Tuning a nanobody against a LysR family regulator

The target, a LysR family transcriptional regulator from a Bacillota bacterium, possibly a single domain of it: MSLNLQEKNGCRLKMSQIEAFCTVIQTGSISEAARLCHITQPAVSMQVRDLEQYCQQRLLKRSNKGVTPTPAGLVVYEYCRKIMHLRQDLHLELKKFKQTP

The starting binder, a 125-residue nanobody: QVQLVESGGGLVQAGGSLRLACIASGRTSRINAMAWFRQAPGKEREFVAAIDVLVGLKYYGESVKGRFTISRDNAKNTVYLQMNRLKPEDTAVYFCAATGLVPRLVRGPESYDFWGQGTQVTVSS

In silico complex, binder last:
């Protein structure tokens, strides 16, 4: 059985959602994530909500330490980190095709 | 505000093993990744391995993949690098590094805010 989450409700997975979500988890704070991502707090919240809709899961919760991942959020965080790492590897691999004078 | 201290370096014969340790102290609650880099004389600092603190994802440089293993003891704020099947090319000063924000490139040294003083590893043929 296979789930195609990115096509189920017409939602698209975006790198901005992945970046915002990971930054919220790492900082524990929507406001700090907004500052680091250079967008507004409502925009960060919207990016996370869109990612939650894509995943069909609640990914964040409040705690005594601020905003933290739910169990599903931790799983999604792990894969978001892998996606970001692959993007960086792509940039490094592409450098081998550049020539300097 | 974060101090990193490496240990476990030394002289070893080719084919041998060493285990490096890096102990983090100070304001360690905001560390999201820890890494090992190495620098041989006359060369640029090279990425060796990194570990994501929250989910334990591990990353390795191609030259060490399959031979080196990074691991972490959360209770001790300690990261280890197990180095097996060592080669003369592995001779370098090994540095521990840490960063608070992990979405950045984990392989680049500019992503790391805190650095140890380094420990010498010498592999004789």
């Amino acid at each position: 059985m296979s789930l195609n989450l990115q096509e189920k409700n017409g939602c698209r997975l975006k790198m901005s959602q992945i970046e915002a979500f990971c930054t919220v988890i790492q900082t524990g704070s929507i406001s700090e994530a907004a500052r680091l991502c250079h967008i507004t707090q409502p925009a960060v919240s919207m990016q996370v909500r869109d990612l939650e809709q894509y995943c069909q899961q609640r990914l964040l919760k409040r705690s005594n330490k601020g905003v933290t991942p739910t169990p599903a959020g931790l799983v999604v965080y792990e894969y978001c980190r892998k996606i970001m790492h692959l993007r960086q590897d792509l940039h490094l691999e592409l450098k081998k095709f550049k020539q300097t004078p | 505000q974060v101090q990193l201290v490496e240990s476990g370096g030394g002289l070893v014969q080719a084919g041998g093993s060493l285990r490096l340790a890096c102990i983090a102290s100070g304001r360690t609650s905001r560390i999201n990744a820890m890494a090992w880099f190495r620098q041989a004389p006359g060369k640029e600092r090279e990425f060796v391995a990194a570990i994501d603190v929250l989910v334990g994802l591990k990353y390795y440089g191609e030259s060490v993949k399959g031979r080196f293993t990074i691991s972490r003891d959360n209770a001790k704020n300690t990261v280890y690098l197990q180095m097996n099947r060592l080669k003369p090319e592995d001779t370098a000063v090994y540095f521990c590094a840490a960063t608070g924000l992990v979405p950045r490139l984990v392989r680049g040294p500019e992503s790391y805010d805190f650095w140890g003083q380094g420990t010498q590893v010498t592999v004789s043929s």

The site is almost entirely helical, and positions are numbered sequentially along each chain. In the nanobody's CDR1, R30 and N32 meet target Q26 and T27. In CDR2, D52 forms a salt bridge with target R81, while L54, V55, L57 and Y59 cover target L74, Y77, E78, K82 and H85. In CDR3, V102 lies against target Q26 and R81, L105 meets target Q88, and R107 reaches target H85 and D89.

Nothing here has been made or tested: structures and binding effects alike are computed. Each round applies a mutation to the parent, the leading nanobody at that point.

Round 1. Y59F in CDR2 is predicted to reduce affinity compared with the parent. The tyrosine rests against target H85, and without its hydroxyl the model cannot place the binder reliably. A polar group may matter here, though the parent shows no hydrogen bond to explain the loss. Y59 stays.

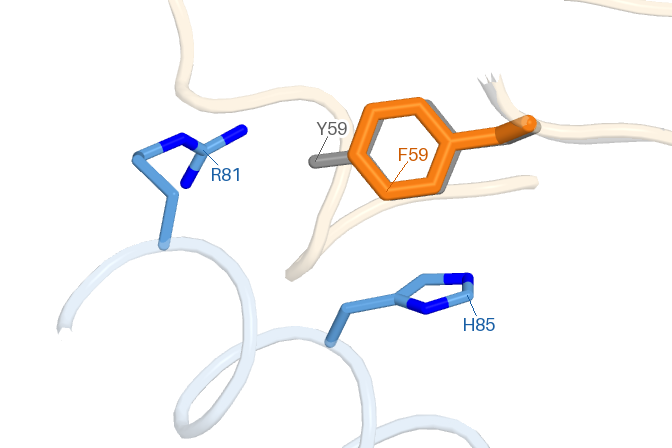
Y59F laid onto the parent's pose near target R81 and H85, with the old side chain gray, the new one orange and target residues blue. Only one of the repeated predictions is pictured each time, with dashes for its possible hydrogen bonds; only those that persist from model to model count as bonds in the text.

Round 2. Taken alone, the L105I variant in CDR3 may well bind as tightly as the parent in the model. Leucine sits against target Q88, whereas isoleucine only grazes it. That hydrophobic contact seems to contribute little, and the parent is unchanged.

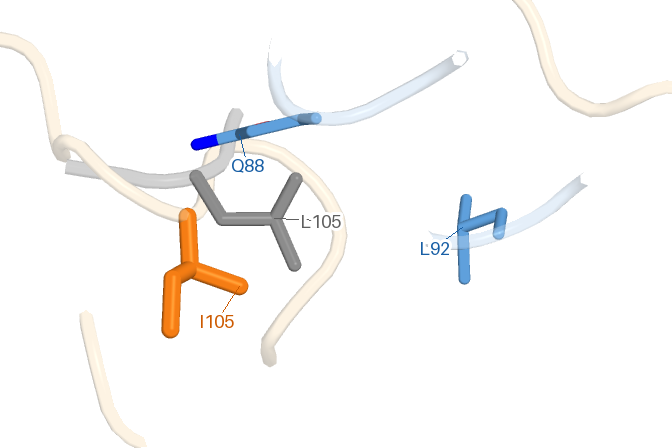
L105I beside target Q88 and L92.

Round 3. Looking at N32H in CDR1, the predicted binding verdict is unfavorable. Asparagine nestles against target Q26, but histidine leaves the binding geometry uncertain. Its ring may be too bulky for the spot, and N32 remains.

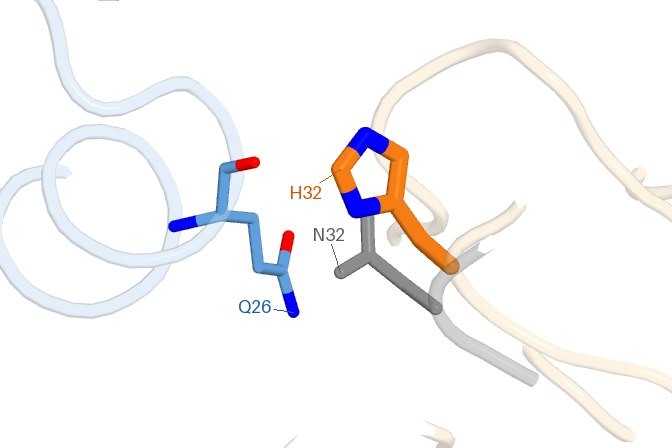
N32H beside target Q26.

Round 4. L57T in CDR2 is expected to weaken binding. Leucine lies against target E78 and K82, and the threonine variant has no dependable modelled arrangement. Those charged side chains have greasy stems, which a shorter, more polar residue probably covers less well. Leucine is kept.

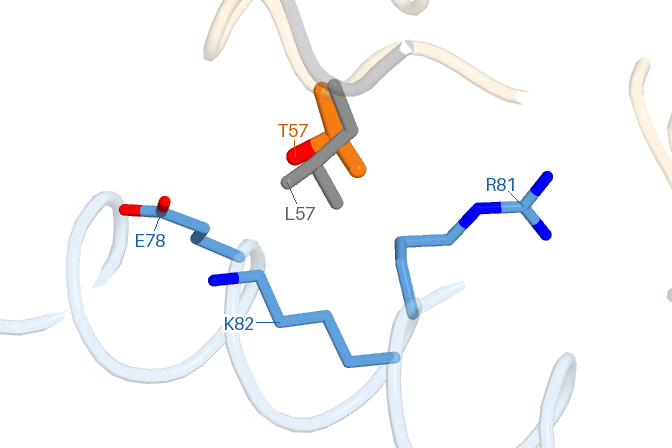
L57T with target E78, R81 and K82.

Round 5. The L105D variant may well bind more tightly than the parent, the prediction suggests. Both side chains lie against target Q88, so the contacts alone don't explain the gain. A carboxylate may suit this polar neighbor better, or offset the binder's nearby R104 and R107. This variant becomes the parent.

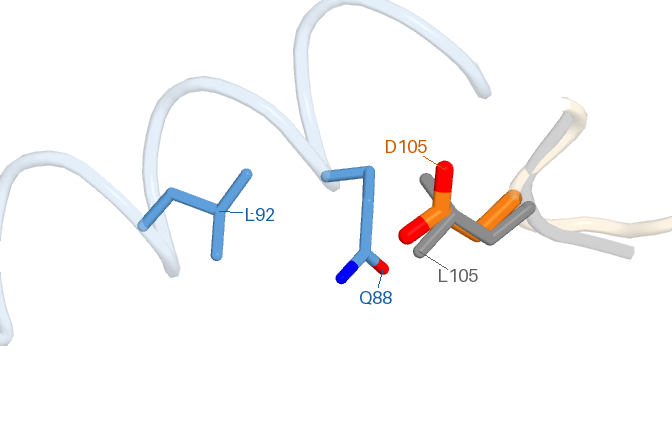
L105D beside target Q88 and L92.

Round 6. For N32L, the computed verdict is strongly unfavorable. In the current parent, N32 both touches target Q26 and hydrogen-bonds to its backbone. Leucine is similar in size but has no polar side-chain group, which may be why no convincing complex emerges. N32 stays.

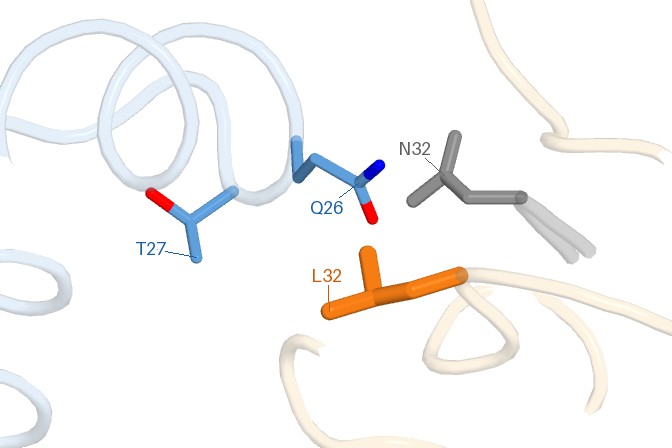
N32L near target Q26 and T27.

Round 7. L54W in CDR2 is predicted to reduce affinity sharply. Leucine fits against target L74 and Y77, a hydrophobic patch, yet tryptophan leaves the binder without a trustworthy placement. The large indole probably needs more room than the patch offers, and L54 is retained.

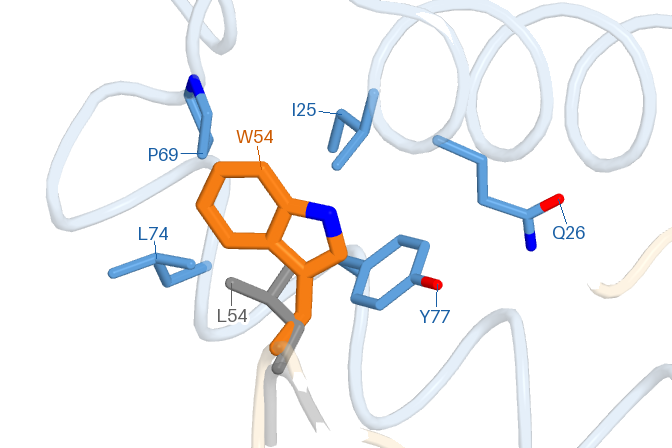
L54W among target I25, Q26, P69, L74 and Y77.

Round 8. By prediction, the N32E variant may well bind far less tightly than the parent. Asparagine's hydrogen bond to the backbone of target Q26 gives way to an unresolved interface. With histidine and leucine also faring poorly, the position appears to need a small, neutral, polar side chain. The parent stands.

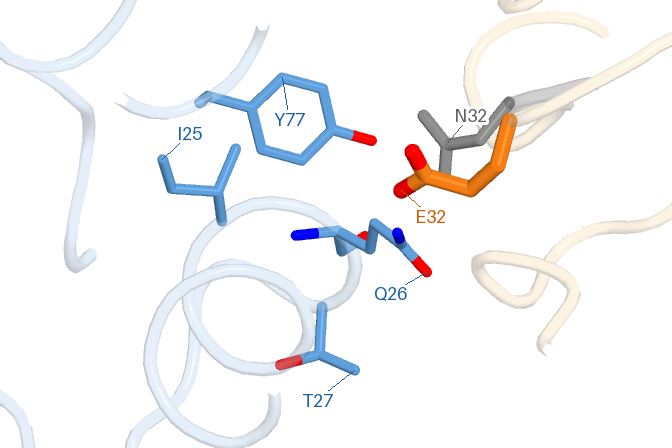
N32E laid onto the parent's pose near target I25, Q26, T27 and Y77.

Round 9. Looking at G100R in CDR3, the modelled verdict is favorable. Glycine just brushes target Q26, and arginine makes no lasting contact with the target, so direct contacts offer no explanation. Replacing a flexible glycine might steady the loop. R100 is carried forward.

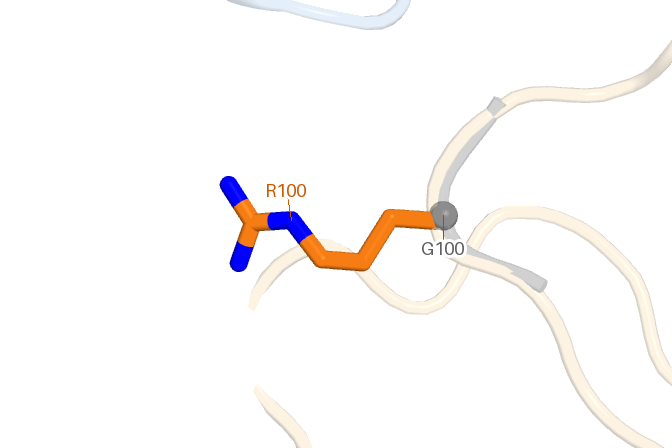
G100R, with no target residue close enough to draw.

Round 10. R107Y in CDR3 is predicted to lower affinity. Arginine forms a salt bridge with target D89. Tyrosine hydrogen-bonds to D89 instead and spreads over target H85, Q88 and L92, but the broader contact apparently cannot make up for the lost charge pair. R107 stays.

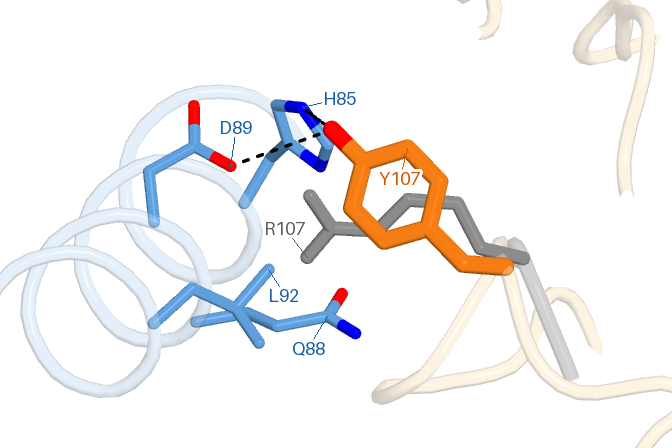
R107Y with target H85, Q88, D89 and L92.

Round 11. The R107T variant is also expected to bind less tightly than the parent. The salt bridge to target D89 disappears, and the short threonine finds no consistent partner. Both replacements point to the value of a long, positive side chain, so arginine remains.

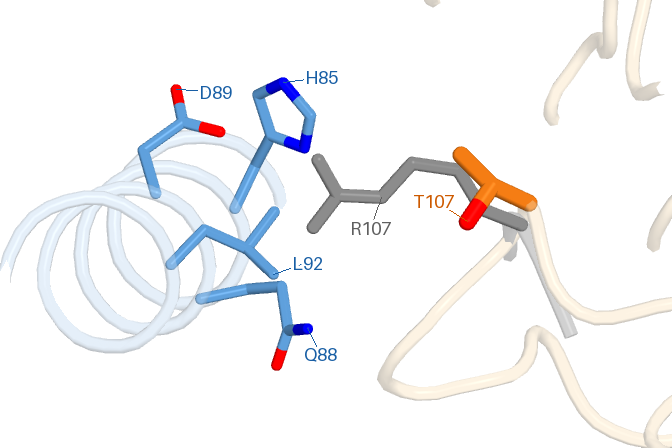
R107T with target H85, Q88, D89 and L92.

Round 12. For D52F in CDR2, the predicted verdict is heavily unfavorable. In this parent the aspartate hydrogen-bonds to target Y77, and with phenylalanine the model finds no reliable fit. A bulky, nonpolar ring probably suits neither that hydrogen bond nor the charge of nearby target R81. The mutation is dropped.

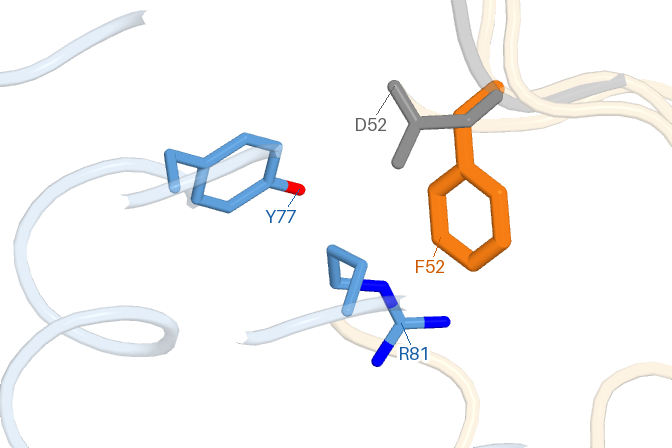
D52F laid onto the parent's pose beside target Y77 and R81.

Round 13. Y59W is predicted to preserve affinity. Tryptophan keeps tyrosine's contact with target H85 and adds a hydrogen bond to it, with no clear net benefit. Unlike phenylalanine, both rings carry a hydrogen-bond donor, which could be relevant. The parent keeps Y59.

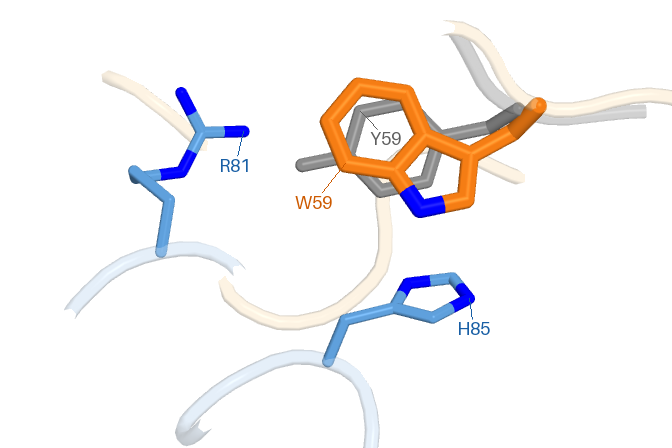
Y59W beside target R81 and H85.

Round 14. Taken alone, the D52E variant may well bind more tightly than the parent in the model. Aspartate's hydrogen bond to target Y77 is replaced by a salt bridge with target R81, and the glutamate also lies along that arginine. The extra methylene plausibly makes the starting design's charge pair easier to reach. E52 joins the parent.

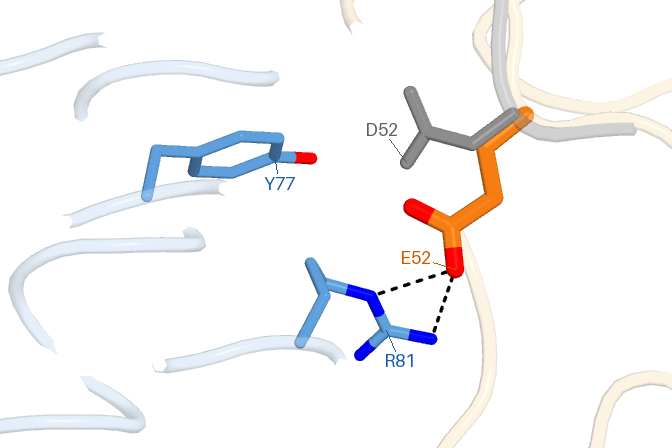
D52E with target Y77 and R81.

Round 15. Looking at V106I in CDR3, the computed verdict is neutral. Valine skims target R81 and H85, while isoleucine skims only H85. Neither engages the target much, which likely explains why an extra carbon matters so little. V106 remains.

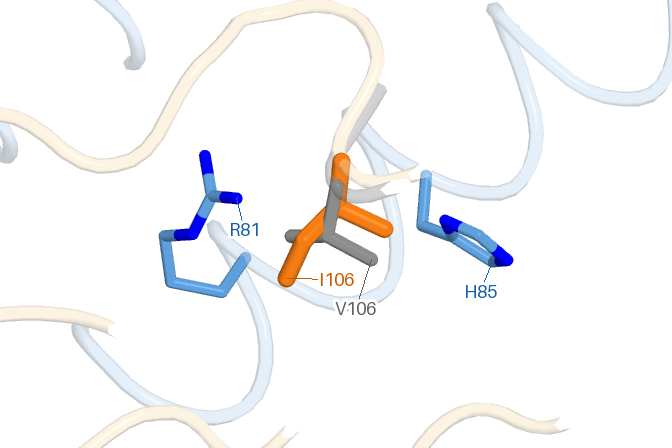
V106I near target R81 and H85.

Round 16. D105I is predicted to reduce affinity. Aspartate rests against target Q88, while isoleucine makes only glancing contact, as in round 2. Aspartate has now outdone both hydrophobic options, suggesting that its polarity or charge helps, and it is kept.

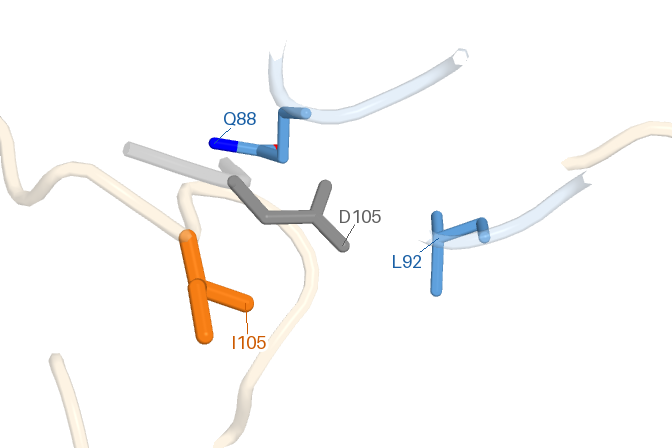
D105I beside target Q88 and L92.

Round 17. The Y59T variant may well bind as tightly as the parent, going by the prediction. Threonine hardly reaches target H85. Around target R81, binder L57 gains contact, while E52 loses its close packing and P103 its backbone hydrogen bond. A ring thus seems dispensable, and every tolerated residue here has a polar group, although phenylalanine was tried in an earlier parent. Y59 stays.

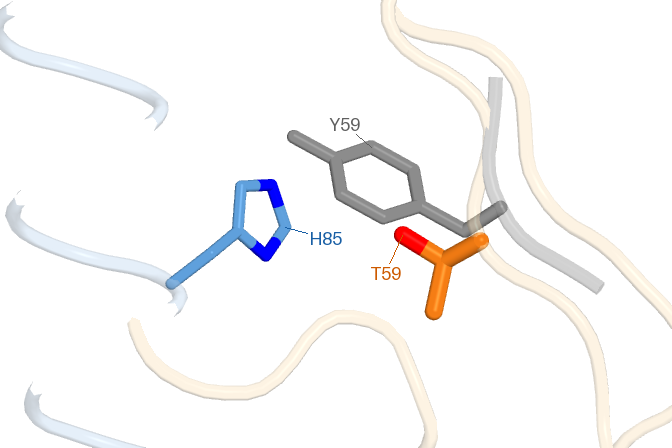
Y59T beside target H85.

Round 18. For E52N, the predicted verdict is strongly unfavorable. Glutamate lies along target R81 and pairs with its charge, whereas the shorter, neutral asparagine leaves the complex poorly defined. Since aspartate is workable and phenylalanine is not, negative charge looks like the main requirement. E52 is retained.

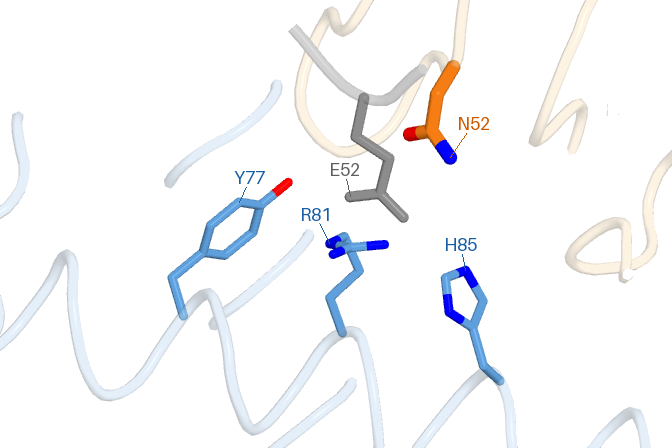
E52N with target Y77, R81 and H85.

Round 19. R30T in CDR1 is predicted to leave affinity about the same. Arginine touches target T27 and hydrogen-bonds to the backbone of target Q26 and T27, while threonine holds no persistent contact. Binder N32 also loses its hydrogen bond to target Q26, E52 its packing against target R81, and L54 its contact with target Y77. In exchange, binder E52 and L57 settle against Y77, with E52 hydrogen-bonding to it, which may compensate. The parent keeps R30.

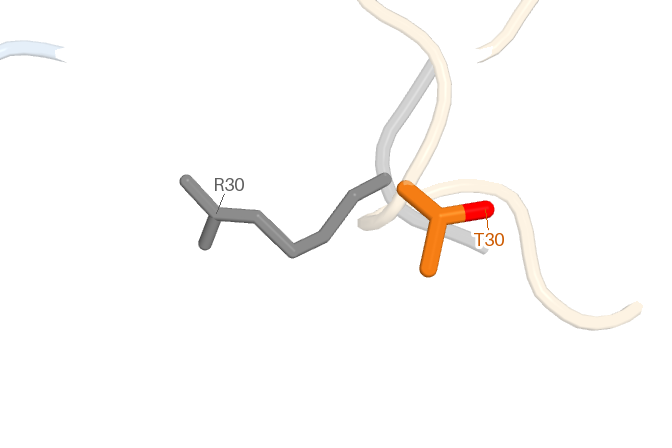
R30T with the parent laid onto the variant's pose and no target residue close enough to draw.

The best design overall is the round 14 nanobody, carrying D52E, G100R and L105D: QVQLVESGGGLVQAGGSLRLACIASGRTSRINAMAWFRQAPGKEREFVAAIEVLVGLKYYGESVKGRFTISRDNAKNTVYLQMNRLKPEDTAVYFCAATRLVPRDVRGPESYDFWGQGTQVTVSS

It is predicted to bind far better than the starting design, although its modelled interface is only moderately confident.

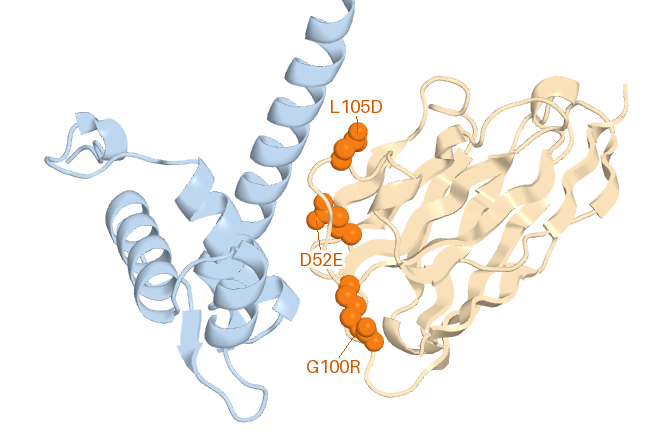
The final complex, with the target pale blue, the binder pale orange and side chains that differ from the start as orange spheres.

So what does this target want? The predictions favor matched charges: an acid at binder position 52, preferably glutamate, for target R81, and arginine at 107 for target D89. They also favor a small, neutral asparagine at 32 beside target Q26, and leucines at 54 and 57 against target L74, Y77, E78 and K82. Aspartate at 105 and arginine at 100 both help, for reasons the contacts leave open.

In the final model, binder V102 and P103 make backbone hydrogen bonds to target Q26 and R81, V55 joins the hydrophobic patch, and L101 meets target L36. Binder R104 pairs with target E19 but sits near the like charge of target R87. None of these binder positions was varied, so their importance is untested.

Positions 30 and 106 accept the substitutions tried, and 59 accepts tryptophan or threonine but disfavors phenylalanine. The predictions argue against removing the charge at 52 or 107, replacing the asparagine at 32, adding bulk at 54, shortening 57, or returning to a hydrophobic residue at 105.